The target was a Rieske domain-containing protein from Halomonadaceae.

Target sequence: MHDAWRNYANAPQEGAIVCPSNVIQEGKSHCLEIINNDGSFPVIATRIEGAIYCYVNACPHQYLPLNYRSDSIISSDGSRLLCSAHGAAFDIKTGNCLTGAFDKLDAIPVFEDQEGNVCIG

Starting nanobody, numbered sequentially along the chain: QVQLQESGGGLVQPGGSLRLSCAASGFTVSRSNMSWVRQAPGEGREWVSYIEGHSGTPWYADSVKGRFTIARDNVKNTLYLLMDSLKSDDTAVYYCARYLGYSSGSSSGKGYIVWGQGTQVTVSS

Here is the predicted structure of the unmutated complex.
């Protein structure tokens, strides 16, 4: 399941740029869409302690965006991503569901390149 | 085919203003993740500003915050950079860039970006 993001419609190619690195600020989540040939691919990127954790913006049980009802999707202690539609919570660093037996978020591997961009890979 | 054409550069005195334009064809600016990036003589590229496609949320480098504004005109399908209070340090070639999740055409490189040709901005007295 660690490559599950590749199975989504409009999954981008490896090496595609998510955004400039500076857009993703410490302790904050950024919800955006990567533009593909036939549509867009929804992404959540969060910076915690300098590291970027990136997931498909789809809650596992019905695949609604985590920010469906609200953009307030980080817990007050900064450790969890919150599904605004269903109340599920996920560990930011692992994507594991913390509030039930739901599947984890679909992680997208990323790195910051020497040009100051966040890249899939 | 996707194309970007910058214009609006020129020579301006310190404290002056310019508006750069990036005319786009082959895609819709209002749905695209785009940046302005500049390169001064003898230096690497410096990211200046970014606009998130669907939300229209802008971001700016610290060096230009409060002086530059990124904007777009959906009717003309054009991205703008409004530059106020220009300084000599702003002298550079300015490029617009569009971020893609795929490689178009013959390119198979990493980090898919479509670049314009650039427009020169020179700030001197």
């Amino acid at each position: 399941m660690h490559d599950a993001w590749r199975n989504y419609a409009n999954a981008p190619q490896e090496g595609a740029i998510v955004c400039p690195s500076n857009v993703i600020q410490e302790g904050k989540s950024h919800c955006l869409e990567i533009i593909n040939n036939d549509g867009s691919f929804p992404v959540i990127a969060t910076r915690i302690e300098g590291a970027i954790y990136c997931y498909v913006n789809a809650c596992p049980h019905q695949y609604l965006p985590l920010n469906y009802r609200s953009d307030s999707i980080i817990s007050s202690d900064g450790s969890r991503l919150l599904c605004s539609a269903h109340g599920a919570a996920f560990d930011i660093k692992t994507g594991n569901c913390l509030t039930g037996a739901f599947d984890k978020l679909d992680a997208i591997p990323v790195f910051e390149d020497q040009e100051g961009n966040v890249c899939i890979g | 085919q996707v194309q970007l054409q910058e214009s609006g550069g020129g020579l301006v005195q310190p404290g002056g203003s310019l508006r750069l334009s990036c005319a786009a064809s082959g895609f819709t600016v209002s749905r695209s993740n785009m940046s302005w990036v500049r390169q001064a003589p003898g230096e690497g590229r410096e990211w200046v500003s970014y606009i998130e496609g669907h939300s229209g949320t802008p971001w700016y480098a610290d060096s230009v915050k409060g002086r530059f504004t990124i904007a777009r005109d959906n009717v003309k399908n054009t991205l703008y950079l409004l530059m106020d209070s220009l300084k000599s340090d702003d002298t550079a070639v300015y490029y617009c860039a569009r971020y893609l999740g795929y490689s178009s055409g013959s390119s198979s490189g990493k980090g898919y970006i479509v670049w314009g040709q650039g427009t020169q901005v020179t700030v001197s007295s």

All structures and binding changes were computed predictions, not laboratory measurements.

The first candidate carried G101E in the binder's CDR3, where Gly101 formed backbone-to-backbone hydrogen bonds with target Gln13 and Ile35. It was predicted to bind far more weakly and could not be placed reliably on the target. Such a close approach of backbones probably left little room for a charged side chain.

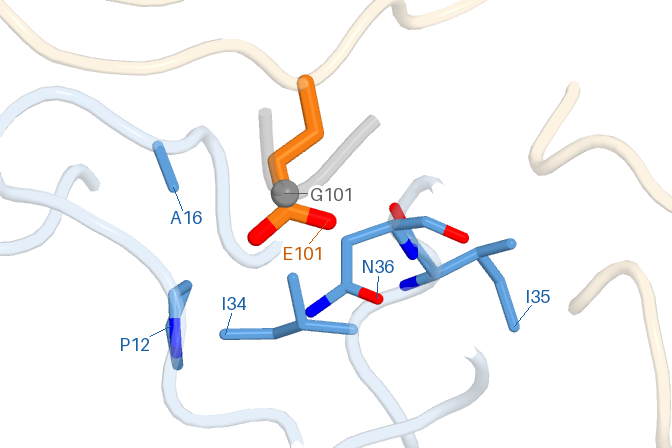
G101E, with the old residue in gray, the new one in orange, and target Pro12, Ala16, Ile34, Ile35 and Asn36 in blue. Dashes in these pictures mark polar contacts in a single prediction; some don't hold up in repeat predictions, and the text doesn't count them.

N33K changed Asn33 in CDR1, which hydrogen-bonded to the backbone of target Glu33. Predicted affinity decreased sharply, and no dependable binding mode emerged. Lysine was probably too long to reproduce the bond made by the short amide.

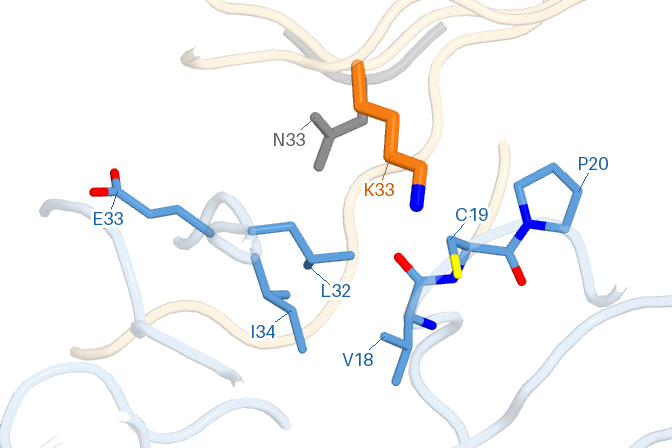
N33K laid onto the parent's pose, near target Leu32, Glu33 and Ile34.

G101Y put an aromatic ring on the binder glycine that bonded to the backbones of target Gln13 and Ile35. The candidate was far inferior by the score, and its placement was uncertain. Together with G101E, this suggested a need for glycine's small size or flexibility.

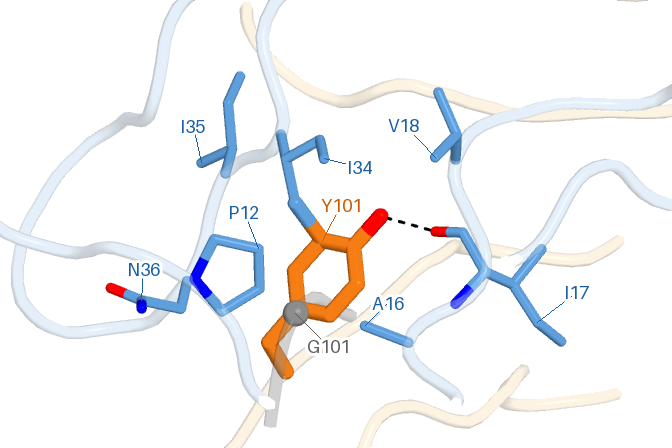
G101Y with target Pro12, Ala16, Ile17, Ile34 and Ile35.

S35F enlarged Ser35 of CDR1, which only grazed target Pro20. The edit was predicted to be severely damaging and left the complex poorly defined. A phenyl ring may have crowded the neighboring binder residues that lay against that proline.

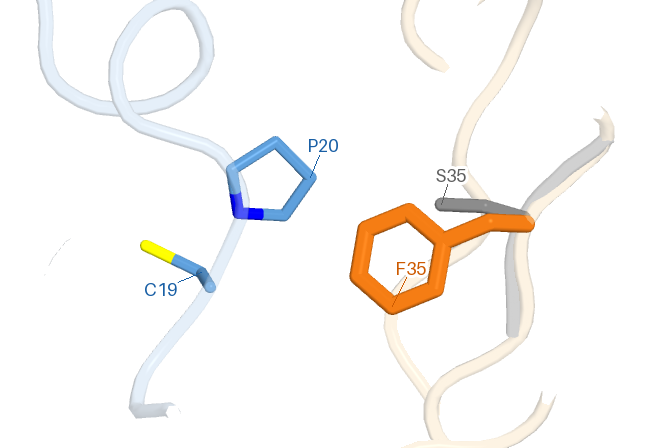
S35F overlaid on the parent's pose, beside target Cys19 and Pro20.

Y112R replaced a CDR3 tyrosine that hydrogen-bonded to target Gln13 and rested against Gln13 and Ala16. Predicted affinity decreased, though less steeply than with the preceding edits. Arginine's contacts could not be assigned, but a flexible, charged chain may have covered this patch less well than a ring.

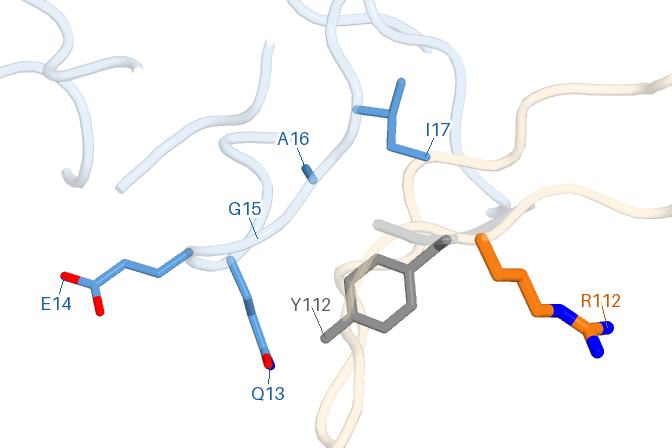
Y112R alongside the target stretch from Gln13 to Ile17.

Y99H altered Tyr99 in CDR3, which lay against target Ile17 and Pro20. It was predicted to destabilize the complex greatly, and no trustworthy arrangement was found. The smaller, more polar histidine was probably a poor partner for these nonpolar side chains.

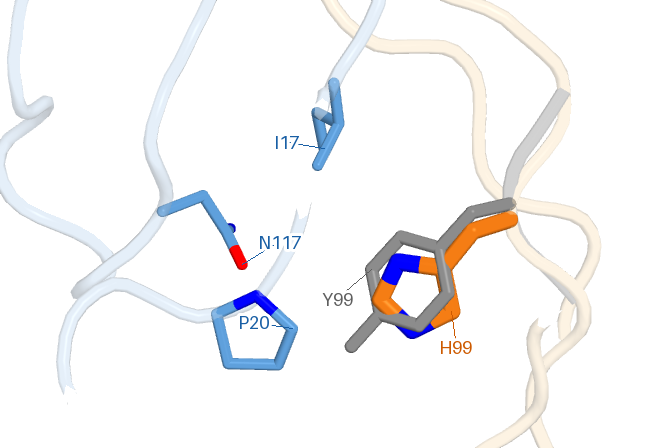
Y99H superimposed on the parent's pose, with target Ile17, Pro20 and Asn117.

Y50K exchanged the CDR2 tyrosine that touched target Pro20 and Val23 for lysine. This candidate was predicted to bind much more weakly, with no settled orientation. The likely cost was trading a broad ring for a charge on a hydrophobic patch.

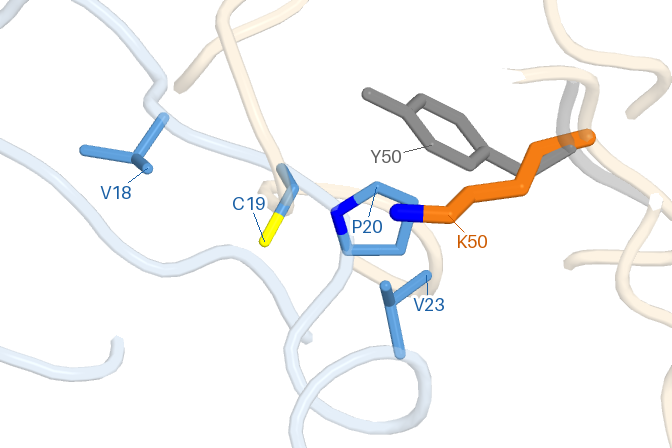
Y50K laid onto the parent's pose, with target Val18, Cys19, Pro20 and Val23.

H54R changed His54 in CDR2, which had only marginal contact with target Glu33. The edit was predicted to be tolerated, without gain, so the starting design remained the parent sequence. Arg54 merely brushed target Glu33 and Ser40, and the opposite charges apparently formed no lasting pair.

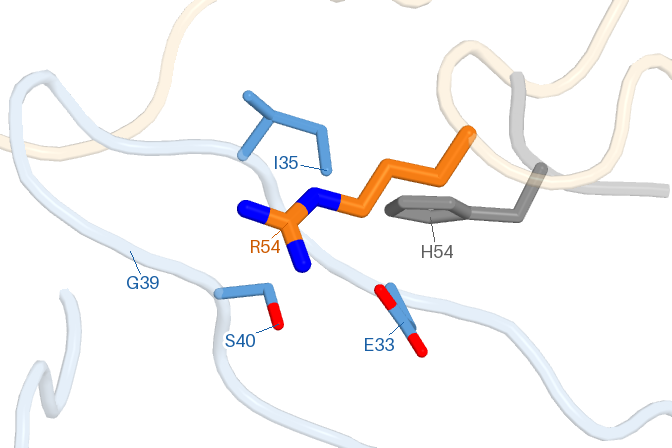
H54R near target Glu33, Ile35, Gly39 and Ser40.

E52L replaced Glu52 of CDR2, which sat against target Leu32. Predicted affinity increased, and the candidate became the parent sequence. Leu52 kept that contact, probably as a better match than a carboxylate for a nonpolar neighbor. Binder Asn33, Trp47 and Tyr50 gained contacts with target Ile35, Val23 and Cys19, respectively, while binder Gly101 lost its backbone bond to target Gln13.

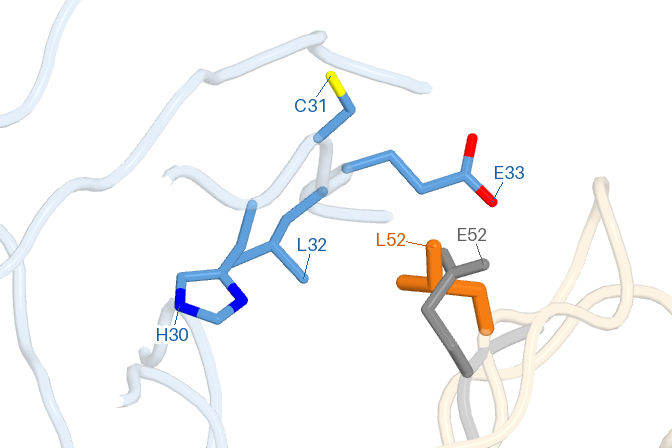
E52L beside target His30, Cys31, Leu32 and Glu33.

S32N modified Ser32 in CDR1, which lightly touched target Ile35. The candidate was far inferior to its parent by the score. Asn32 made the same faint contact, but a hydrogen bond that the parent had between binder His54 and target Glu33 disappeared. The larger residue may have disturbed the adjacent loop, although the contacts hardly explained so large a drop.

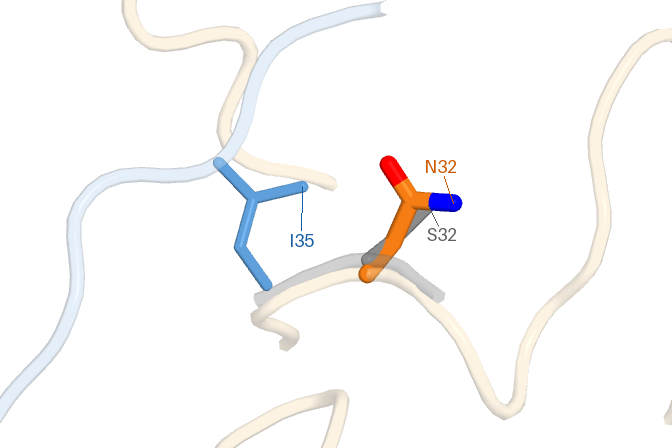
S32N next to target Ile35.

P58A changed a CDR2 proline that had no persistent contact with the target. The edit was predicted to be advantageous and joined E52L in the parent sequence. Ala58 also stayed clear of the target, so contacts did not explain the gain. Removing proline's constraint may have helped the binder's neighboring Trp59 settle.

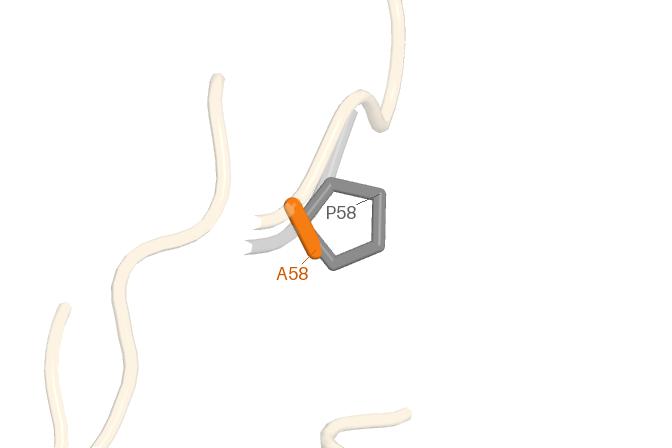
P58A, with no target residue close enough to be drawn.

N33M replaced binder Asn33, which now touched target Ile35 as well as bonding to the backbone of target Glu33. Predicted affinity decreased greatly, and the modelled pose was unreliable. Methionine lacks the amide, and this result, like that of N33K, pointed to a need for a short hydrogen-bonding side chain.

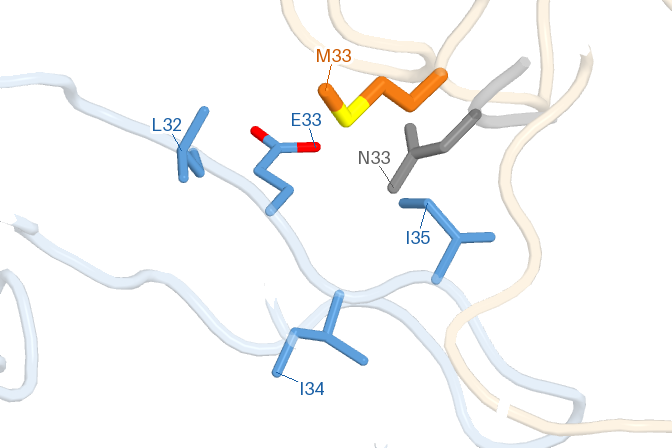
N33M with target Leu32, Glu33, Ile34 and Ile35.

L100P introduced proline into CDR3, where Leu100 skimmed target Ile35 and Asn37. It was predicted to stabilize the complex and was carried forward in the parent sequence. Pro100 rested on target Ile17, and binder Tyr102 gained a hydrogen bond to that residue's backbone, while binder Gly101 lost its bond to target Ile35. In CDR2, Ser55 took over hydrogen bonding to target Glu33 from His54, which shifted its packing from that glutamate to target Gly39. Proline may have held CDR3 in a shape that fitted the site better.

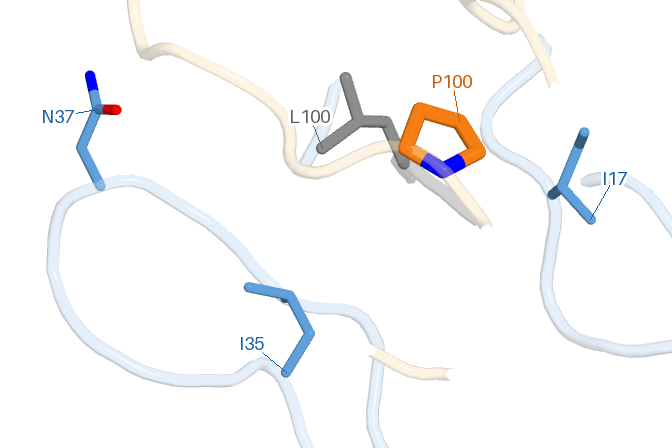
L100P among target Ile17, Ile35 and Asn37.

Y99M substituted methionine for the binder tyrosine lying against target Ile17 and Pro20. The candidate was predicted to bind far more weakly, and its contacts could not be established. Since neither a flexible nonpolar chain nor histidine's smaller ring had served, the position seemed to need a large aromatic surface.

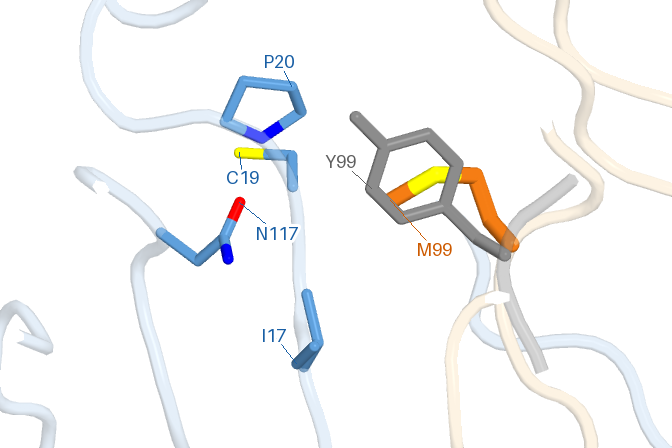
Y99M with target Ile17, Cys19, Pro20 and Asn117.

S107Q lengthened Ser107 of CDR3, which made glancing contact with target Gln13. Predicted affinity was essentially unchanged, and the edit was not kept. Gln107 touched the same residue just as lightly, as might be expected at the rim of an interface.

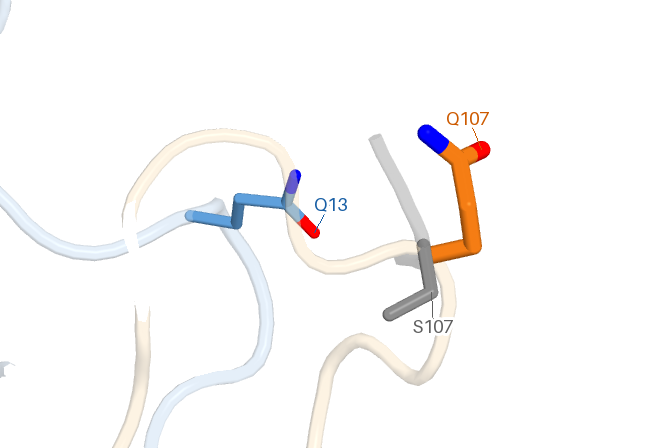
S107Q beside target Gln13.

S103D placed an acid at Ser103 in CDR3, by then only loosely in touch with target Gln13 and Asn37. The edit was predicted to be tolerated but no improvement, and the parent sequence stood. Asp103 lay more closely against target Asn37, a contact that apparently added little.

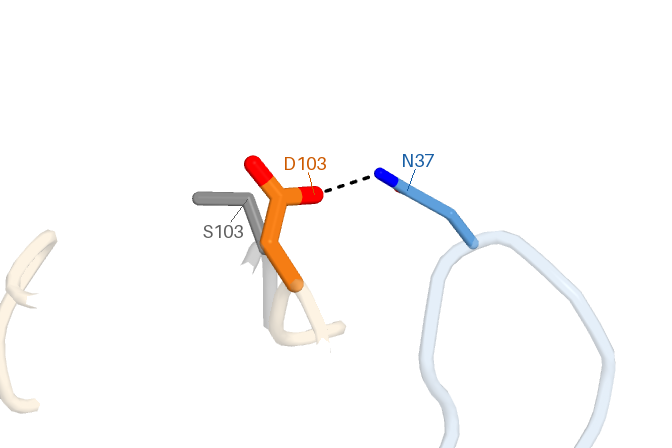
S103D next to target Asn37.

L52Y enlarged binder Leu52, which nestled against target Leu32 and Glu33. It was predicted to be highly damaging and yielded no well-defined complex. With leucine preferred over both glutamate and tyrosine, the space probably suited a nonpolar side chain of moderate size.

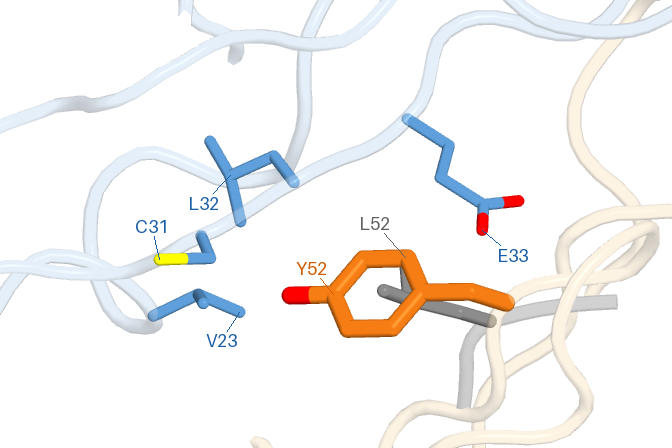
L52Y with target Val23, Cys31, Leu32 and Glu33.

Y50F removed the hydroxyl from binder Tyr50, which now hydrogen-bonded to the backbone of target Val18 and covered target Cys19, Pro20 and Val23. The candidate was about level with the parent sequence by the score and was not adopted. Phe50 preserved the packing without the hydrogen bond, and the bond from binder Ser55 to target Glu33 was also lost. Set beside Y50K, this suggested that the ring mattered more than the hydroxyl.

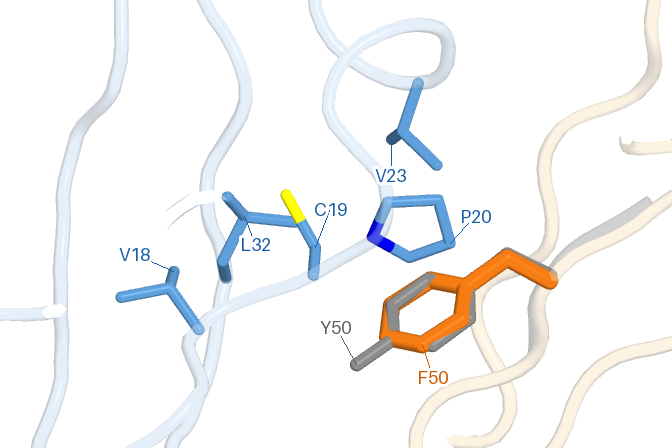
Y50F with target Val18, Cys19, Pro20, Val23 and Leu32.

The best design overall was E52L+P58A+L100P, which had a confidently modelled interface and was predicted to bind far more tightly than the start.

Final sequence: QVQLQESGGGLVQPGGSLRLSCAASGFTVSRSNMSWVRQAPGEGREWVSYILGHSGTAWYADSVKGRFTIARDNVKNTLYLLMDSLKSDDTAVYYCARYPGYSSGSSSGKGYIVWGQGTQVTVSS

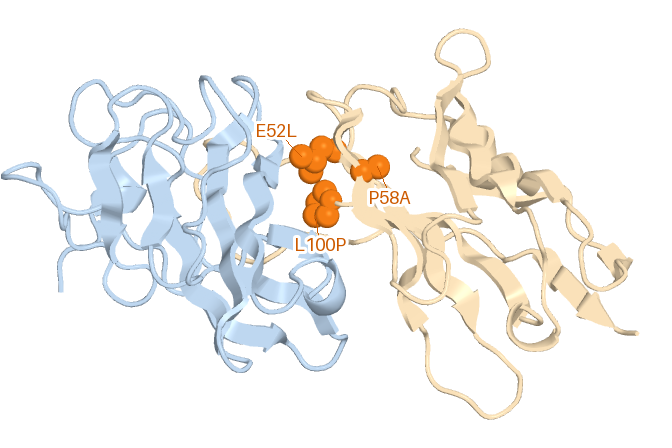
The whole final complex, with the target in pale blue, the binder in pale orange and the side chains of E52L+P58A+L100P as orange spheres.

Taken together, the predictions favored a binder that covered the target's nonpolar Ile17, Pro20, Val23 and Leu32 with well-fitted hydrophobic side chains. On the binder, this meant tyrosine at 99, tyrosine or phenylalanine at 50, and leucine at 52. Binder Trp47, Trp59 and Ile113 completed that cover, while Tyr102 bonded to the target's backbone and binder Lys110 formed a salt bridge with target Asp113, though none of these five was varied.

The predictions also favored a short amide at binder position 33 to meet the backbone of target Glu33, along with Ala58, Pro100 and Gly101 in the binder's loops, probably for the shapes they allowed. Binder positions 54, 103 and 107 each accepted the one polar or charged replacement tried, without benefit. The changes to avoid, by these predictions, were added bulk at binder Ser32, Ser35 or Gly101, a long side chain at 33, a charge at 50 or 52, a large ring at 52, and loss of the tyrosine at 99 or, less severely in the starting design, at 112.